The surface this binder covers is a largely hydrophobic helical face of a putative acyl-CoA thioester hydrolase from Pseudomonadota, together with the loop and strand that follow the helix. Structures and outcomes here are all computed: each judgment of binding comes from a predicted interface, with no measurement behind it.

The target sequence: MPAESEIRTIELILPEQANHYGTLFGGHALALMAKSAFVAAVRHADCAVVMARSDRVDFATPIRVGEMLELVARVARTGRSSMTVEVEATARSIGGAGARTALSGRFEMVAVDGQGRPRAVGTEVS

The starting binder, 64 residues long: GEEMDLEEMKEKLKELGAVEFFGDEESFEEFVRFAASRKNRKKAIAILKGMAANIKKVKKQANQ

A model of the two together, with the target as the first chain:
């Protein structure tokens, strides 16, 4: 698939996204990954998409307020109406020496028409 | 007509938490501009309706 099906975003983790101990809420971490997957799928299919399911979601390390999170989402596979989007998020402490993989997940996205029914993604059949 | 529908949809998305879903208002606005740049107004609306559905689904999952 074309390289333009890959989306990269940078997020700064803010206090309102974290619990009392300064750790990013797991729900917000999932939302960030799901957003990246959604955008990648829409740009790939050039139509409406909906998330059917998420799996292989891994919260490898805690993410803290003040860290920068780089999310990379790419369409790894395209079926007739479905797309598998893989998301990997790398966290970096401001001023820190290195980055670490903090989140990863796989999102099944389905291209839909205006009625919410599945439709073909671009060129039919792979 | 259809310009009003896009602006109405944008406001509804903000009420659903689209700015939070995107992480900031600029990212949300950029995506709306991307959808609106589709010369097919029905396609643009469909893409934005898909966003609303995904926001709702993510909110359900995040409440675990």

The target's helix presents A31, K35, F38, V39 and V42, and its loop carries the acidic D46. The binder meets them with F21 and F22 from its second helix, F31, F34 and R38 from its third, and a long stretch of its fourth. Mutations always refer to the binder. Each variant is made from and compared with the reference, the best design so far, which is initially the starting binder.

What happens with V32I/G50A/N54H?

Result: Predicted affinity is about the same. In the binder's fourth helix, G50 only grazes the target, whereas alanine rests against target F38 and A48. Binder N54 hydrogen-bonds to the backbone of target V49 and M51; histidine bonds to that of A34 instead and packs against A34, F38 and M51. Binder K57 loses its bond to target A52, and position 32 makes no lasting contact either way. Gains and losses may be cancelling.

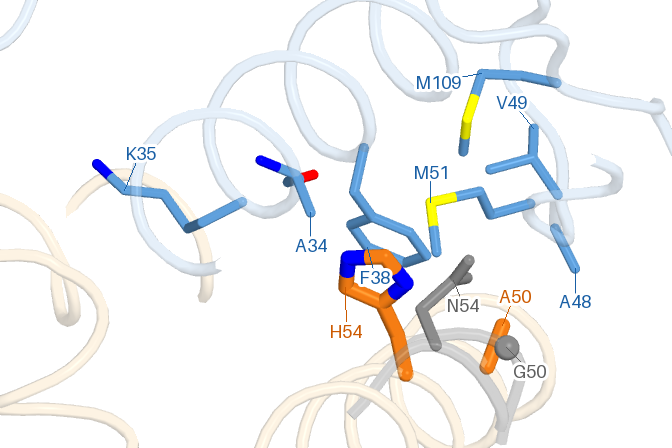
N54H and G50A near target A34, F38, A48 and M51, with old side chains gray, new ones orange and target residues blue. Dashes in these pictures mark polar contacts in a single prediction; the text goes by what most predictions agree on, which may be fewer bonds.

How does K12R/G50A/M51F fare?

Result: It is predicted to destabilize the complex severely. No reliable pose emerges, so the new contacts are unknown. In the reference, binder K12 has no steady partner, while binder G50 and M51 both lie by target F38. Enlarging both neighbors may crowd that ring, but the mutations cannot be separated here.

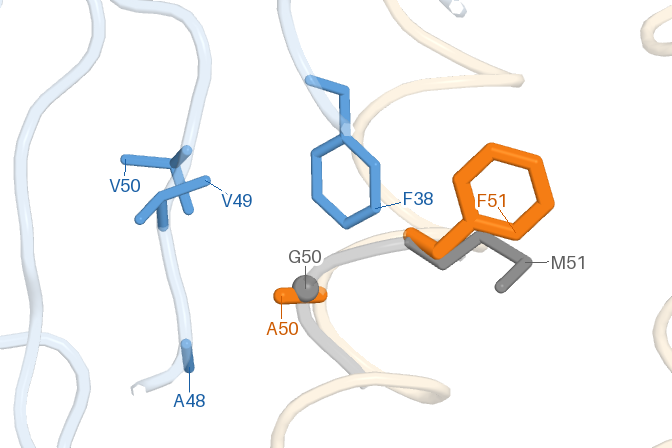
G50A and M51F beside target F38, A48, V49 and V50.

What about F31N/R38Y/M51Q?

Result: This variant is predicted to weaken binding, and its placement is uncertain. Binder F31 ordinarily lies on target F38, V39 and V42, binder M51 leans on F38, and binder R38 forms a salt bridge with target D46. Two greasy side chains turn polar and a charge disappears; any of these could contribute.

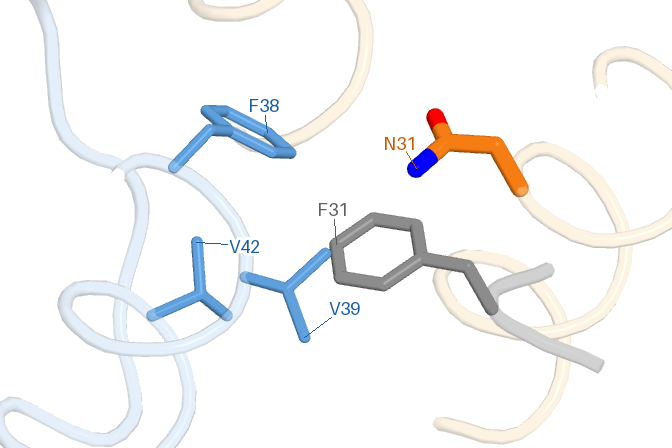
F31N with target F38, V39 and V42.

Where does F22W/A53G/A62E lead?

Result: The combination is computed to be unfavorable, with no trustworthy pose. In the reference, binder F22 rests on target K35 and V39, A53 brushes target V50, and A62 sits against target G27. A bulkier ring, a helix-loosening glycine and a charge at a close contact are all plausible costs, though none is isolated.

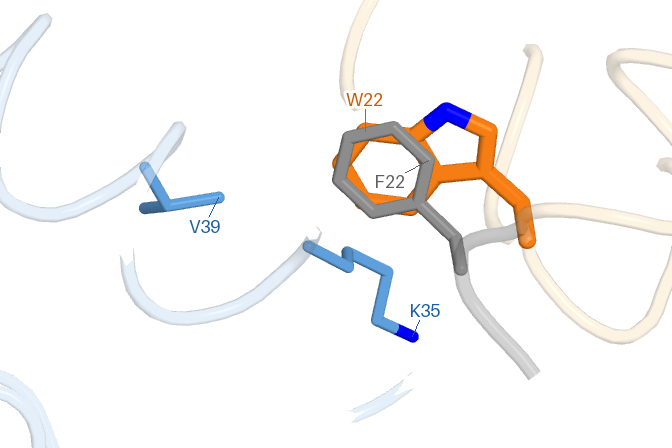
F22W next to target K35 and V39.

What does N54H do on its own?

Result: Predicted binding is essentially unchanged. Histidine again trades asparagine's hydrogen bonds to the target's V49 and M51 backbone for a bond to A34, and its ring lies against A34, F38 and M51. Binder V58 also reaches target A34. This looks like an even exchange between two ways of holding the same site.

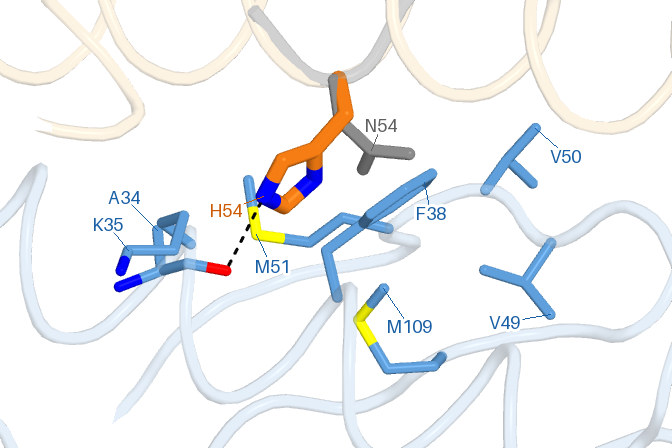
N54H among target A34, F38, V49, V50 and M51.

And F31N by itself?

Result: Predicted affinity is lower, and the binder cannot be placed with confidence. Phenylalanine covers the hydrophobic patch of target F38, V39 and V42. Asparagine is smaller and needs hydrogen-bond partners that those side chains cannot supply, which probably explains the loss.

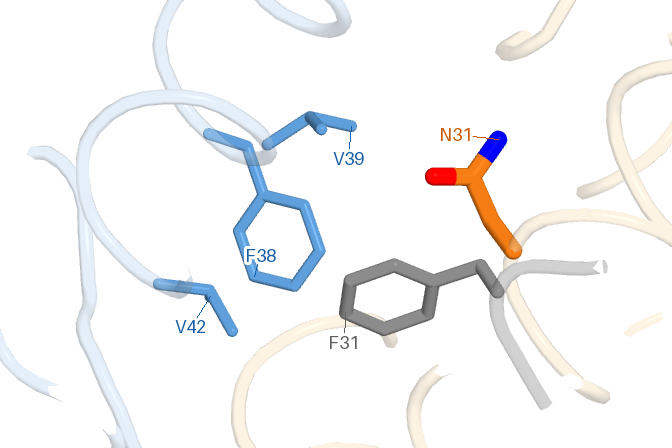
F31N facing target F38, V39 and V42.

What follows from K43I?

Result: This mutation is predicted to be highly damaging, leaving no dependable pose. Binder K43, in the fourth helix, holds target D46 by both a salt bridge and a hydrogen bond to its backbone. Isoleucine's side chain can make neither, suggesting that this polar link anchors the binder at the target's loop.

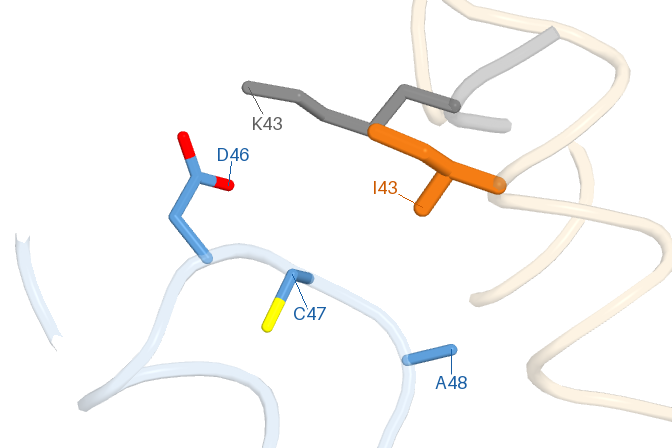
K43I by target D46, C47 and A48.

What is the effect of M51F alone?

Result: It is predicted to destabilize the complex, and the model settles on no convincing arrangement. Binder M51 packs against target F38. A rigid ring may fit less easily than flexible methionine in this reference's surroundings, although the contacts cannot confirm that.

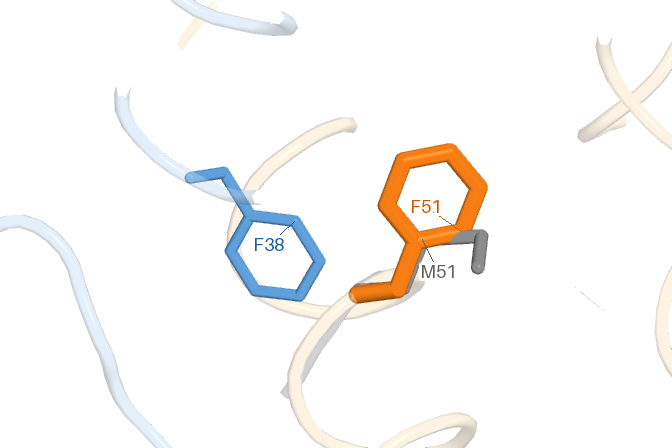
M51F opposite target F38.

How about F22Y?

Result: The mutation is predicted to be tolerated, without a gain. Tyrosine keeps phenylalanine's contact with target K35 and gives up the one with V39, while the binder backbone here gains a hydrogen bond to K35. Either ring can plausibly lie along the hydrocarbon stem of that lysine.

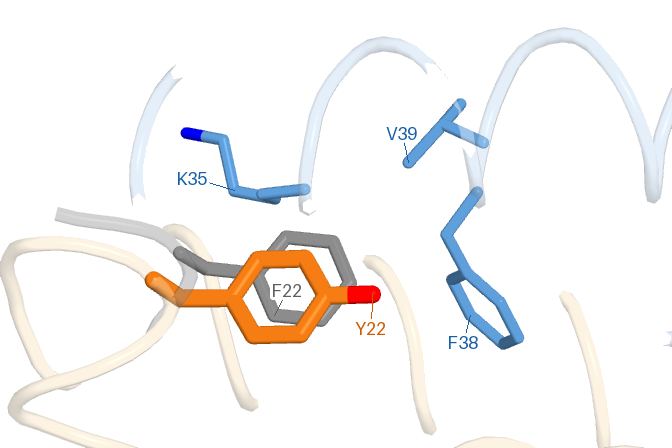
F22Y with target K35, F38 and V39.

What comes of F21L/N54H/K57Q?

Result: The variant is predicted to strengthen binding and becomes the reference. Where binder F21 lies on target K35, leucine packs against A31. H54 again bonds to the backbone of target A34, and binder V58 gains contact with that alanine. Q57 preserves lysine's packing and hydrogen bond with target M51 but drops the bond to A52. Since N54H alone is neutral, the gain presumably needs F21L, K57Q or both, perhaps in concert with the histidine.

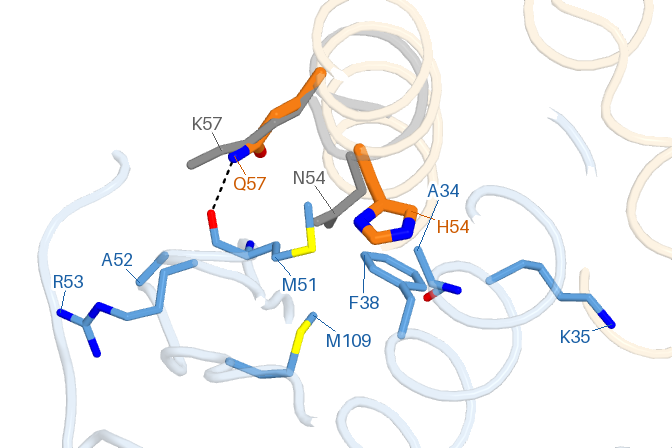
N54H and K57Q near target A34, F38, M51 and A52.

What does F34W do to this reference?

Result: Predicted affinity is higher, so W34 is carried forward. This third-helix position packs against target V42 and R43 both before and after. The broader indole may cover the valine and the arginine's long side chain more fully. Elsewhere, the backbone of binder L21 gains a hydrogen bond to target K35, so a subtle shift in seating may also contribute.

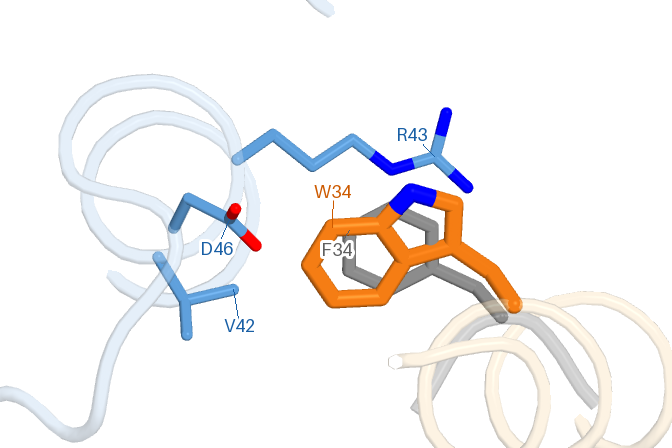
F34W alongside target V42, R43 and D46.

What happens when G50A is made alone?

Result: It is computed to be favorable and joins the reference. Glycine scarcely reaches target F38 and V49, while alanine's methyl packs against F38 and A48. It likely fills a small gap, and alanine also suits a helix better. The earlier variants containing G50A show no gain, but they have other mutations and a different background.

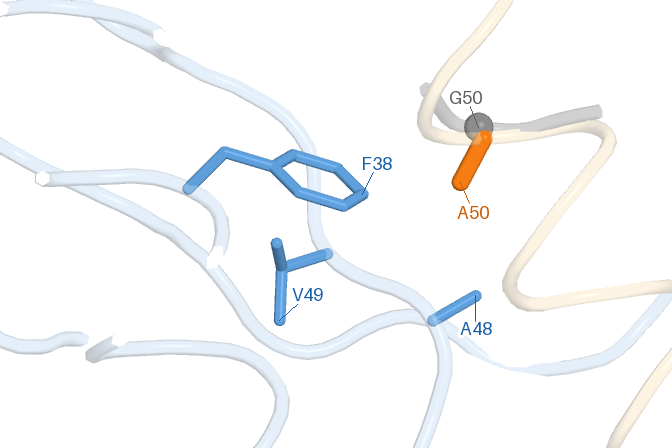
G50A next to target F38, A48 and V49.

How does R33E/M51F/A53F compare?

Result: Predicted affinity holds about level, and the reference stays. Binder positions 33 and 53 have no stable target contact before or after. Binder F51 retains methionine's contact with target F38 and adds K35, while binder E20 and K43 pick up target H28 and V125. More contacts need not mean higher predicted affinity. M51F, damaging in the starting binder, is accommodated here, perhaps because of the changed reference or its companion mutations.

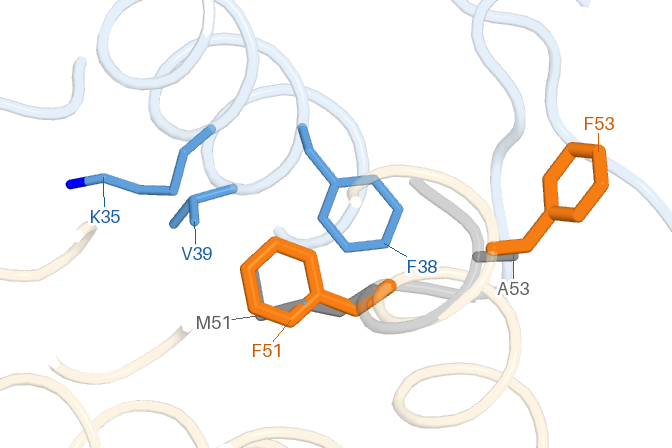
M51F and A53F with target K35, F38 and V39.

What about E30M/F31L/R38H?

Result: These third-helix mutations are predicted to weaken binding greatly, and no credible pose remains. Binder E30 has no steady partner in the reference, but F31 covers target V39 and V42, and R38 pairs with target D46. Leucine offers less surface, and histidine is shorter than arginine and mostly uncharged. Either could be costly, though the blame cannot be apportioned.

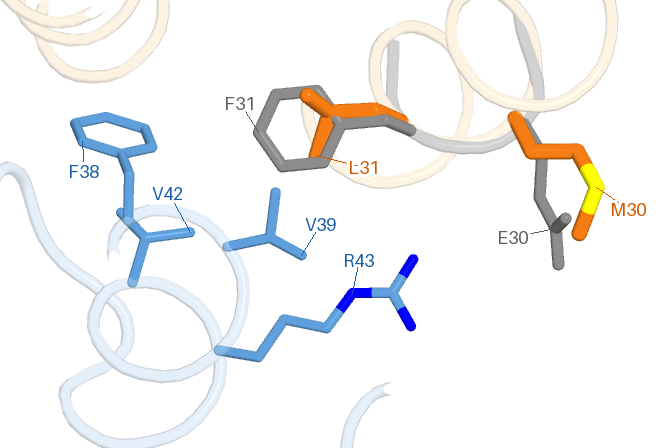
F31L and E30M near target F38, V39, V42 and R43, with the variant laid onto the earlier design's pose.

What is the effect of G1S?

Result: It is computed to be neutral. Neither glycine nor serine at the binder's N-terminus stays in touch with the target, so the added hydroxyl presumably just meets solvent.

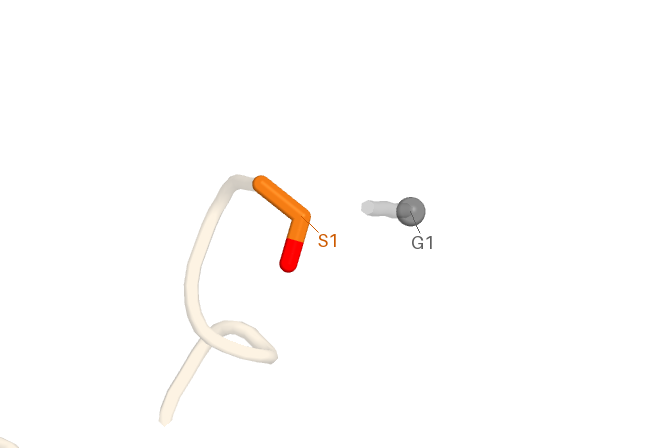
G1S, with the old binder laid onto the new pose and no target residue close enough to draw.

And what of D24N?

Result: Predicted binding hardly changes. In the starting design this binder loop aspartate lies near target E11, a like charge. In the current reference it has no persistent contact, nor does asparagine, so there is probably little repulsion left to relieve.

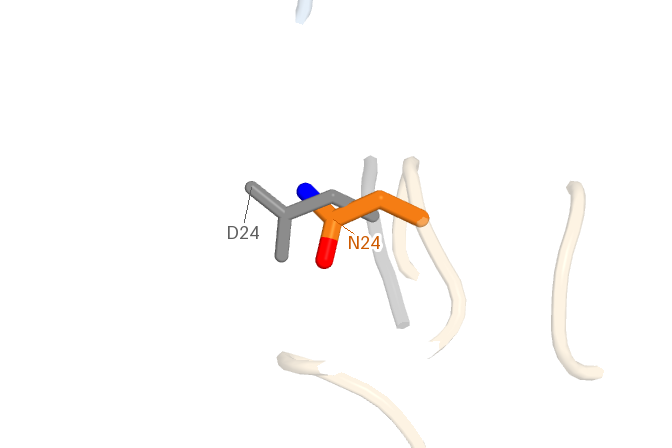
D24N, with no target residue near enough to be shown.

The best design overall carries F21L/F34W/G50A/N54H/K57Q. Its predicted affinity is far higher than that of the starting binder, and its interface is modelled with confidence.

The final sequence: GEEMDLEEMKEKLKELGAVELFGDEESFEEFVRWAASRKNRKKAIAILKAMAAHIKQVKKQANQ

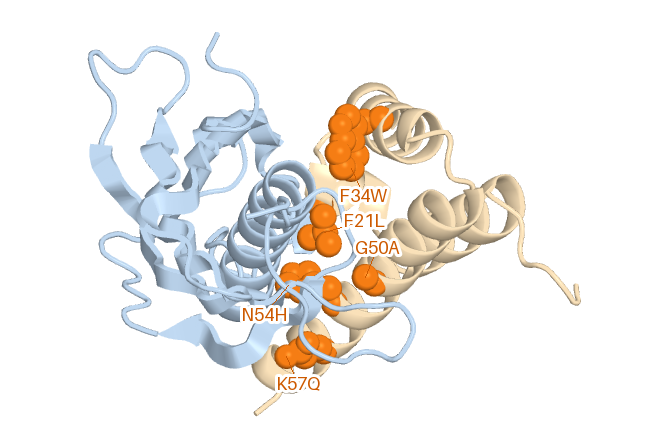
The whole final complex, with the target pale blue, the binder pale orange and side chains that differ from the start as orange spheres.

What, then, does this target want from a binder? The predictions favor hydrophobic cover along its helix: phenylalanine at binder position 31 over target V39 and V42, tryptophan at 34 over V42 and R43, and phenylalanine or tyrosine at 22 against K35. Beside target F38 they favor a small alanine at binder position 50, with methionine the safer choice at 51, where phenylalanine depends on context. Binder I47 and V58 extend the packing, though neither is varied. Leucine at 21, histidine at 54 and glutamine at 57 are favored as a set, with the last two hydrogen-bonding to exposed target backbone.

At target D46, the predictions favor positive charge. Lysine at binder position 43 has the direct evidence, and arginine at 38 is worth keeping, although it is only ever replaced alongside other mutations. They argue against a small polar residue at 31 or a hydrophobic one in place of K43, and offer little reward for changing positions that do not touch the target.